# Mutations in a minibinder against a LacI family regulator

The target was a LacI family transcriptional regulator from Candidatus Accumulibacter.

Target sequence: MSGERFSRTYMRERWFGILEKALADEPRGIQGVADRLGHGCGRSALSLILSGAYPAQPVTVSRRVLEVYDCYRCPYLGHDVRADFCAEIQRGPVPTWDPAALDLRRACQRCEQRPKHQEMKS

Starting minibinder: SEFSEEEKDKMADVINMIEGALAEHGLSPKKEYSRKEVGELVIRIYRKYRDLDPDEARRKFVKEARRRLKEEFGIDLPEETLRLIFDVIRD

Structure prediction before any mutation:
Amino acid sequence: MSGERFSRTYMRERWFGILEKALADEPRGIQGVADRLGHGCGRSALSLILSGAYPAQPVTVSRRVLEVYDCYRCPYLGHDVRADFCAEIQRGPVPTWDPAALDLRRACQRCEQRPKHQEMKS
Amino acid sequence: SEFSEEEKDKMADVINMIEGALAEHGLSPKKEYSRKEVGELVIRIYRKYRDLDPDEARRKFVKEARRRLKEEFGIDLPEETLRLIFDVIRD
């Protein structure tokens, strides 16, 4: 039984670990993950990516993995939120028209669980 | 006729896989090629056979894609790489 995978640079990237955890947590296995990622991210492509047989940087899958699975527990909302949700809260205009949105933005600015944005520069 | 957005995304994956495979095997195409034209060719060959039984479609795709990529673009790929490419497009 081969436990060996090709060693690819992308396999050391943070999104790949997120994908592996998503697969481990998914009752339907690879197909369940593919369904959540969308039609740019099929089961066959995921299988190749996970084994290291995909002979390229997996641009589409890596983007979708972060969009779908890169989540943080929001202590203000009491449930998980996506990383791009938190970033969008910070980038938009101050939502003076919506008191709940304003309170959320203020809470997010002080949140210790928010990833350090300077490291990513995105 | 134009390609759908899904097909355009798959063209990008196909080209990345082709160029990655060429680099991995130490291969170089014999001439410069248009990435767009190569991706379009591969998707058109896929379309030609997609309604066949999956095993037959894969075999015909691999045979024609290998021949035409070599003849039209000087890109000589292993059949196994083309099988992987077929599987990615089919998703």
């Amino acid at each position: 039984m081969s436990g060996e995978r090709f060693s690819r640079t992308y396999m050391r990237e943070r999104w790949f670990g997120i994908l592996e955890k998503a697969l481990a947590d998914e009752p339907r296995g690879i197909q369940g993950v593919a369904d959540r990622l969308g039609h740019g991210c099929g089961r066959s492509a995921l299988s190749l990516i996970l084994s290291g047989a995909y002979p390229a940087q997996p641009v589409t899958v890596s983007r979708r993995v972060l969009e779908v699975y890169d989540c943080y527990r929001c202590p203000y909302l009491g449930h998980d939120v996506r990383a791009d949700f938190c970033a969008e809260i910070q980038r938009g205009p101050v939502p003076t028209w919506d008191p709940a949105a304003l309170d959320l933005r203020r809470a997010c600015q002080r949140c210790e669980q928010r990833p350090k944005h300077q490291e990513m520069k995105s | 006729s134009e390609f759908s957005e899904e097909e355009k995304d798959k063209m990008a994956d196909v080209i990345n896989m082709i160029e990655g495979a060429l680099a991995e095997h130490g291969l170089s195409p014999k001439k410069e090629y248009s990435r767009k034209e190569v991706g379009e060719l591969v998707i058109r060959i896929y379309r030609k056979y997609r309604d066949l039984d999956p095993d037959e479609a894969r075999r015909k795709f691999v045979k024609e894609a290998r021949r035409r990529l070599k003849e039209e673009f000087g890109i000589d790929l292993p059949e196994e790489t083309l099988r992987l490419i077929f599987d990615v497009i089919r998703d």

All structures and mutational effects were computed, and none was measured experimentally.

Mutant 1. D9F, in binder helix 1, and D87Q, in helix 4, were made in the starting design, which had no reliable docked position and hence no assignable contacts. The pair was predicted to improve binding and became the incumbent. F9 lay against target loop residues H39 and G40, while Q87 grazed target S44 and L48. A ring can cover the backbone exposed at a glycine, which may explain the gain, although neither mutation was tested alone.

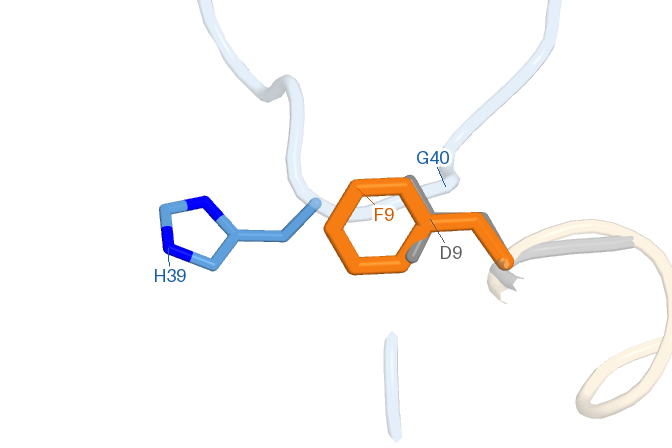
D9F near target H39 and G40, with the old binder overlaid on the new pose (old side chain gray, new orange, target blue). Each close-up shows one of several predicted models, with close polar atoms joined by dashes; the text follows the consensus of the predictions, so the two can differ.

Mutant 2. N16E altered a helix 1 residue that hydrogen-bonded to target Y54 and the backbone of Q57. It was predicted to impair binding and was discarded. No dependable complex emerged. In this background, which included an acid one turn away at binder D13, a second carboxylate may have been hard to accommodate.

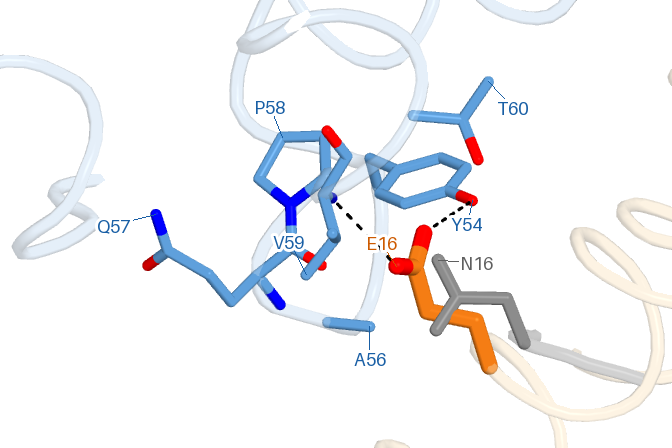
N16E beside target Y54 and A56 to T60.

Mutant 3. M17Y replaced a methionine resting on target Y54 and P55, and Q87G removed the side chain that grazed target S44 and L48. Together they were predicted to be very harmful, and the docking became uncertain. Tyrosine may have been too bulky, or glycine may have loosened helix 4.

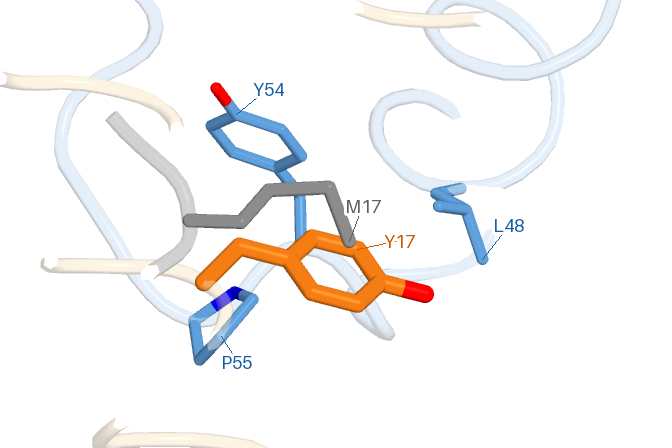
M17Y with target L48, Y54 and P55.

Mutant 4. F9L, N16Q and A21P changed, respectively, the ring on target H39 and G40, the hydrogen-bond partner of target Y54 and Q57, and an alanine just reaching target P55. Binding was predicted to be severely impaired, with no clear placement on the target. Proline within helix 1 was a plausible cause, but the other mutations also disturbed contacts.

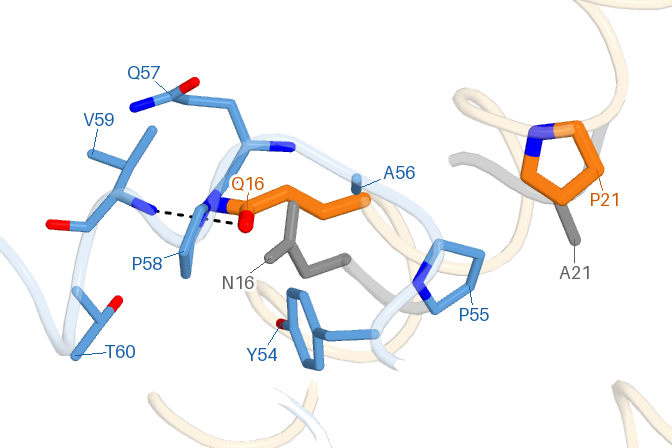
N16Q and A21P along target Y54 to T60.

Mutant 5. N16H put an imidazole in place of the amide bonded to target Y54 and Q57. This mutation alone was predicted to be very harmful. The binder lost its defined position, perhaps because the rigid ring could not meet the hydrogen-bond geometry of this target loop.

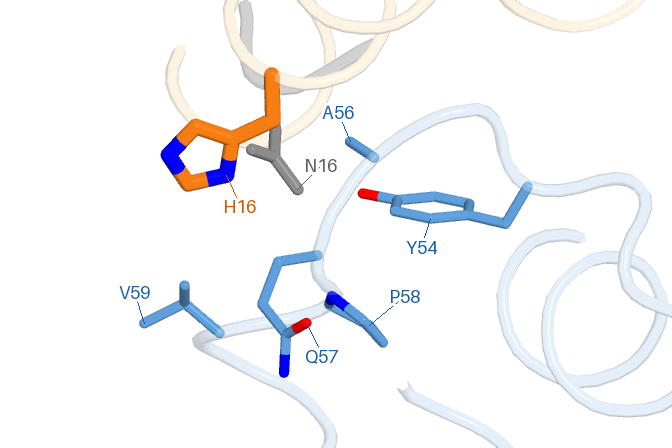
N16H near target Y54 and A56 to V59.

Mutant 6. E5P changed a residue at the start of helix 1 that had no consistent target contact. It was predicted to be helpful and joined the incumbent. P5 made no consistent contact either, so the interface offered no explanation. Proline is often favorable in the first turn of a helix and may have steadied this one.

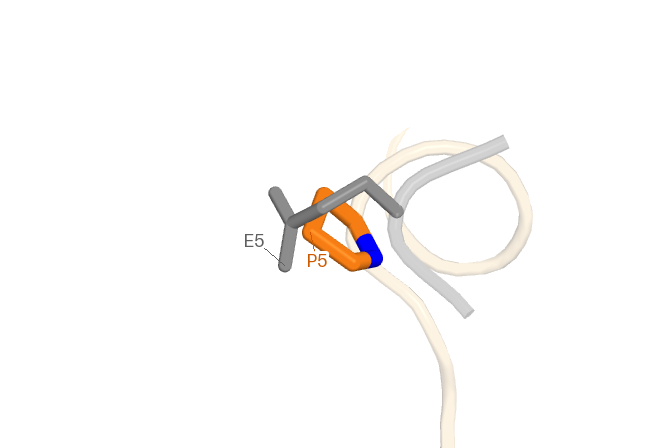
E5P, with no target residue near enough to be drawn.

Mutant 7. F9T, G20M and E80Q replaced the ring on target H39 and G40, a glycine skimming target P55 and A56, and a helix 4 glutamate without lasting contacts. The prediction was that they would greatly impair binding. No reliable complex remained. Threonine offered less packing surface, and methionine may have crowded the target loop.

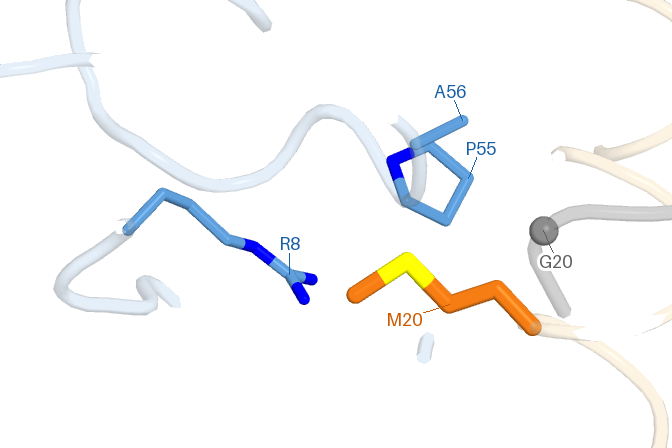
G20M with target R8, P55 and A56.

Mutant 8. F9D restored the original aspartate opposite target H39 and G40, while A23E altered a helix 1 residue with no regular target partner. The combination was predicted to be highly harmful. Like the starting design, it could not be docked with confidence, consistent with a need for nonpolar packing at binder position 9.

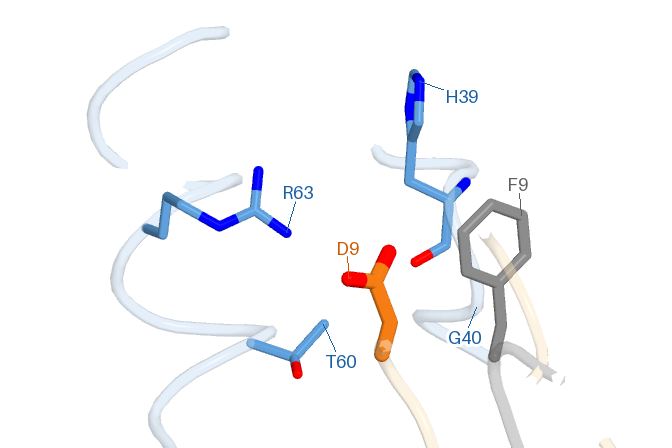
F9D among target H39, G40, T60 and R63.

Mutant 9. F9M exchanged the ring on target H39 and G40 for a flexible nonpolar chain. It was predicted to impair binding, and F9 was retained. M9 still lay against both residues, suggesting that hydrophobicity preserved the contact but that a flat, rigid ring fitted better.

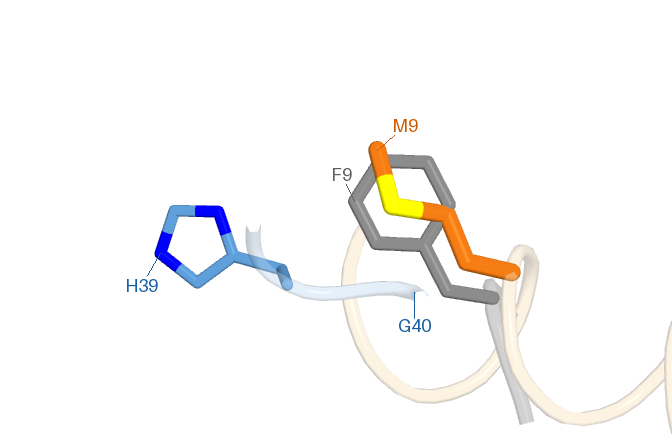
F9M against target H39 and G40.

Mutant 10. E6K reversed the charge of a residue brushing target G40, and L84M replaced a helix 4 leucine packed against target L48. The two were predicted to be harmful and were not kept. K6 had no persistent contact, whereas M84 reached target P55 as well as L48. The extra contact apparently failed to offset either the charge reversal or the loss of leucine's branched shape.

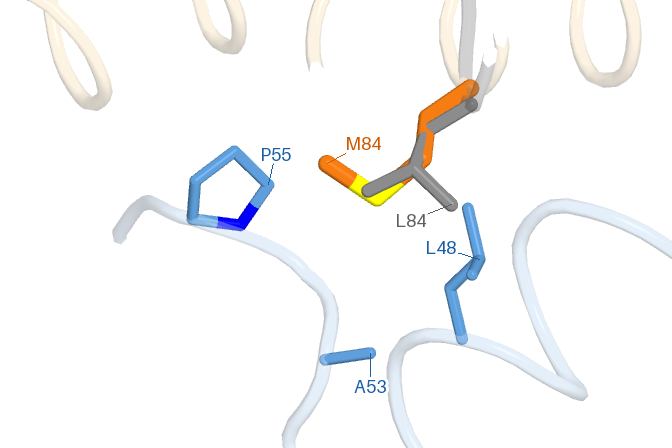
L84M with target L48, A53 and P55.

Mutant 11. F9N, G20S and V88F altered residues that lay, in that order, on target H39 and G40, at the edge of P55 and A56, and against A45. They were predicted to impair binding sharply, leaving the arrangement of the complex unresolved. Asparagine gave up the nonpolar ring, and phenylalanine may have overfilled the space beside the target helix.

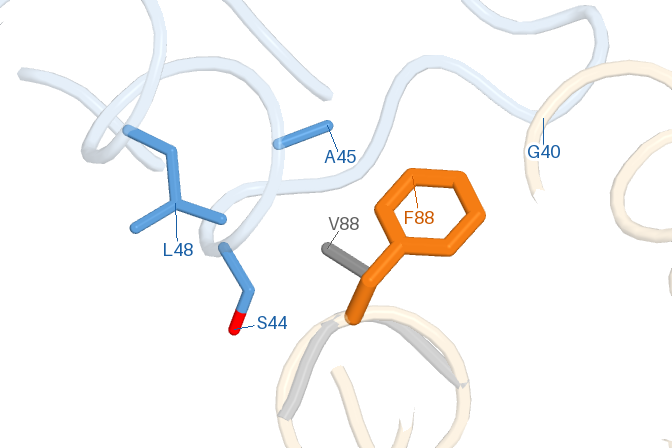
V88F near target G40, S44, A45 and L48, with the mutant overlaid on the earlier pose.

Mutant 12. Q87L replaced a glutamine now resting against target S44. D91N neutralized the side chain of the binder's last residue, which hydrogen-bonded to that serine's side chain and backbone. This pair was predicted to be very harmful, and no trustworthy pose was obtained. Target S44 lies near the start of a helix, where free backbone NH groups favor a carboxylate, so the lost charge may have mattered.

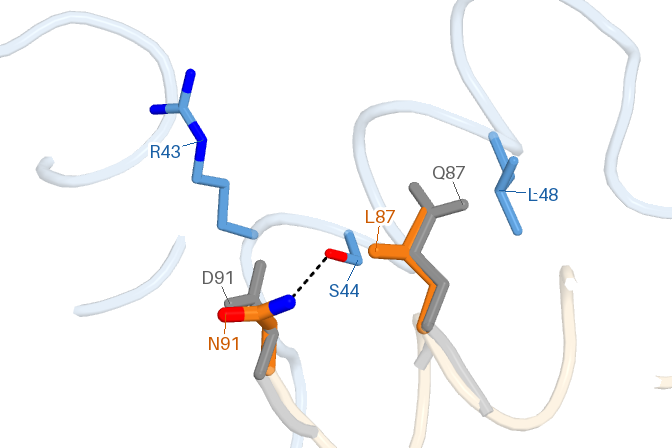
D91N and Q87L beside target R43, S44 and L48.

Mutant 13. E6L, F9Y and E24D changed a marginal contact with target G40, the ring on H39 and G40, and a salt bridge to target R8. The set was predicted to impair binding and was dropped. L6 brushed target H39 and G40, and D24 kept the salt bridge, but Y9 packed only against H39. Binder N16 also lost its hydrogen bonds to target Y54 and Q57, suggesting that helix 1 had shifted.

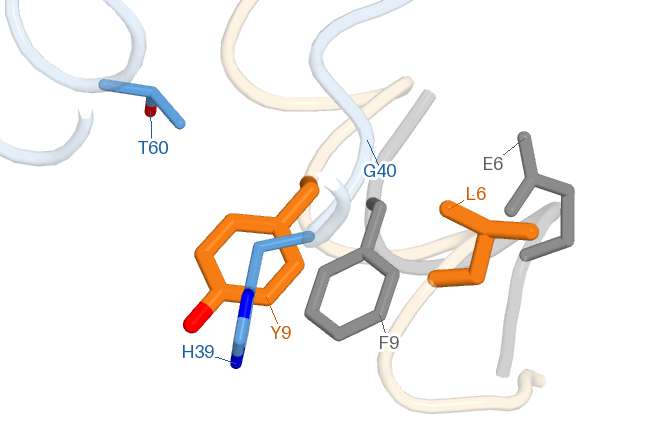
F9Y and E6L with target H39, G40 and T60.

Mutant 14. E6P replaced the glutamate brushing target G40, and E80A shortened a residue with no sustained contact. Their predicted effect was severely harmful, and the binder had no settled position. The slight original contacts did not explain this, although a second proline directly after binder P5 may have distorted helix 1.

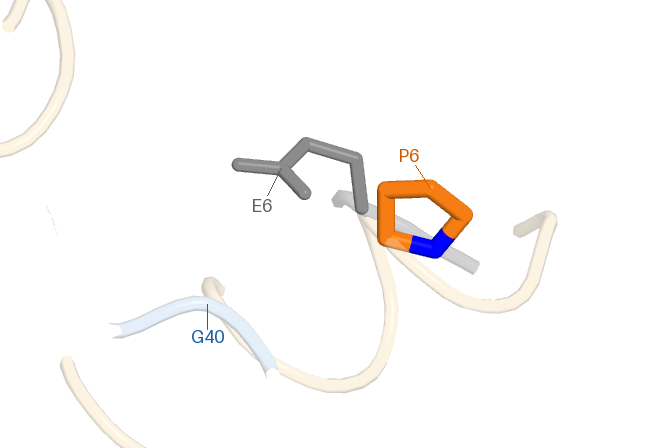
E6P near target G40, with the mutant overlaid on the earlier pose.

Mutant 15. D13M and N16E replaced two residues that hydrogen-bonded to target Y54, with N16 also bonding to the Q57 backbone. R66K changed a helix 3 residue lacking any stable contact. The three were predicted to improve binding greatly and gave the new incumbent. M13 packed against target T60 and V61. E16 hydrogen-bonded to target Y54, T60 and the backbone of V59 and T60, and lay along P58 to T60. Binder E6 settled onto target H39 and G40, and F9 reached C41, while K66 formed no steady contact. N16E alone had been predicted to be harmful, so its effect appeared to depend on context. Removing the neighboring acid may have let E16 engage the start of another target helix, though K66 and the earlier P5 could not be excluded as contributors.

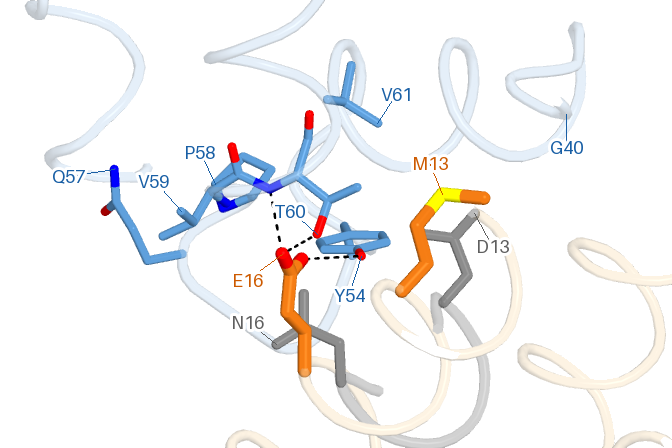
N16E and D13M with target G40, Y54 and Q57 to V61.

Mutant 16. G20P and V88E replaced residues bordering target P55 and A56 and resting on A45, respectively. D91E lengthened an aspartate that lay along target G42 to S44 and hydrogen-bonded to S44 and the backbone of R43 to A45. Binding was predicted to be heavily impaired, and the incumbent stood. The complex was no longer well defined. A helix kink, a charge in a nonpolar contact or a misplaced carboxylate could each have been responsible.

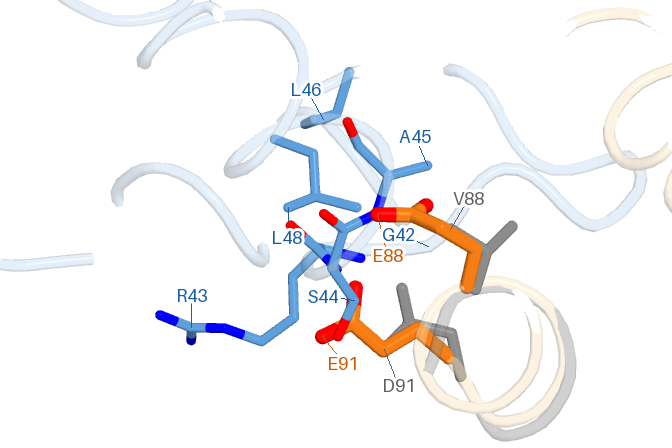
D91E and V88E near target G42 to L46 and L48, with the mutant overlaid on the earlier pose.

Mutant 15 was the best design overall, carrying E5P, D9F, D13M, N16E, R66K and D87Q. It had a confidently modelled interface and was predicted to bind far better than the starting design.

Final minibinder: SEFSPEEKFKMAMVIEMIEGALAEHGLSPKKEYSRKEVGELVIRIYRKYRDLDPDEARRKFVKEAKRRLKEEFGIDLPEETLRLIFQVIRD

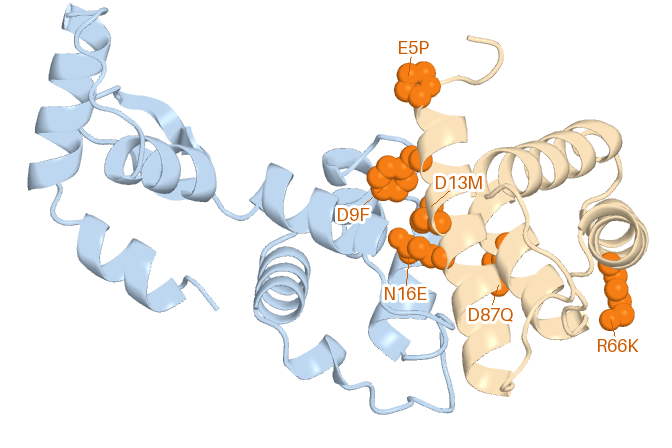
The final complex, with the target pale blue, the binder pale orange and side chains differing from the start as orange spheres.

The predictions favored nonpolar packing from binder helices 1 and 4, combined with carboxylates at the starts of two target helices. Phenylalanine was preferred at binder position 9, where it finally covered target H39 to C41, T60, V61 and R64. Binder M13 packed on target T60 and V61, M17 on Y54 and P55, L84 on L48, and V88 on A45. Binder E16, favored in the company of M13, bonded to target Y54, V59 and T60, while the short acid D91 engaged target R43 to A45 and Q87 rested on S44.

The predictions disfavored small or polar residues at binder position 9, histidine at 16, and glutamate at 16 while D13 remained. With less certainty, because the mutations came in groups, they also argued against enlarging binder G20, M17 or V88, altering D91, or placing proline in helix 1 beyond position 5.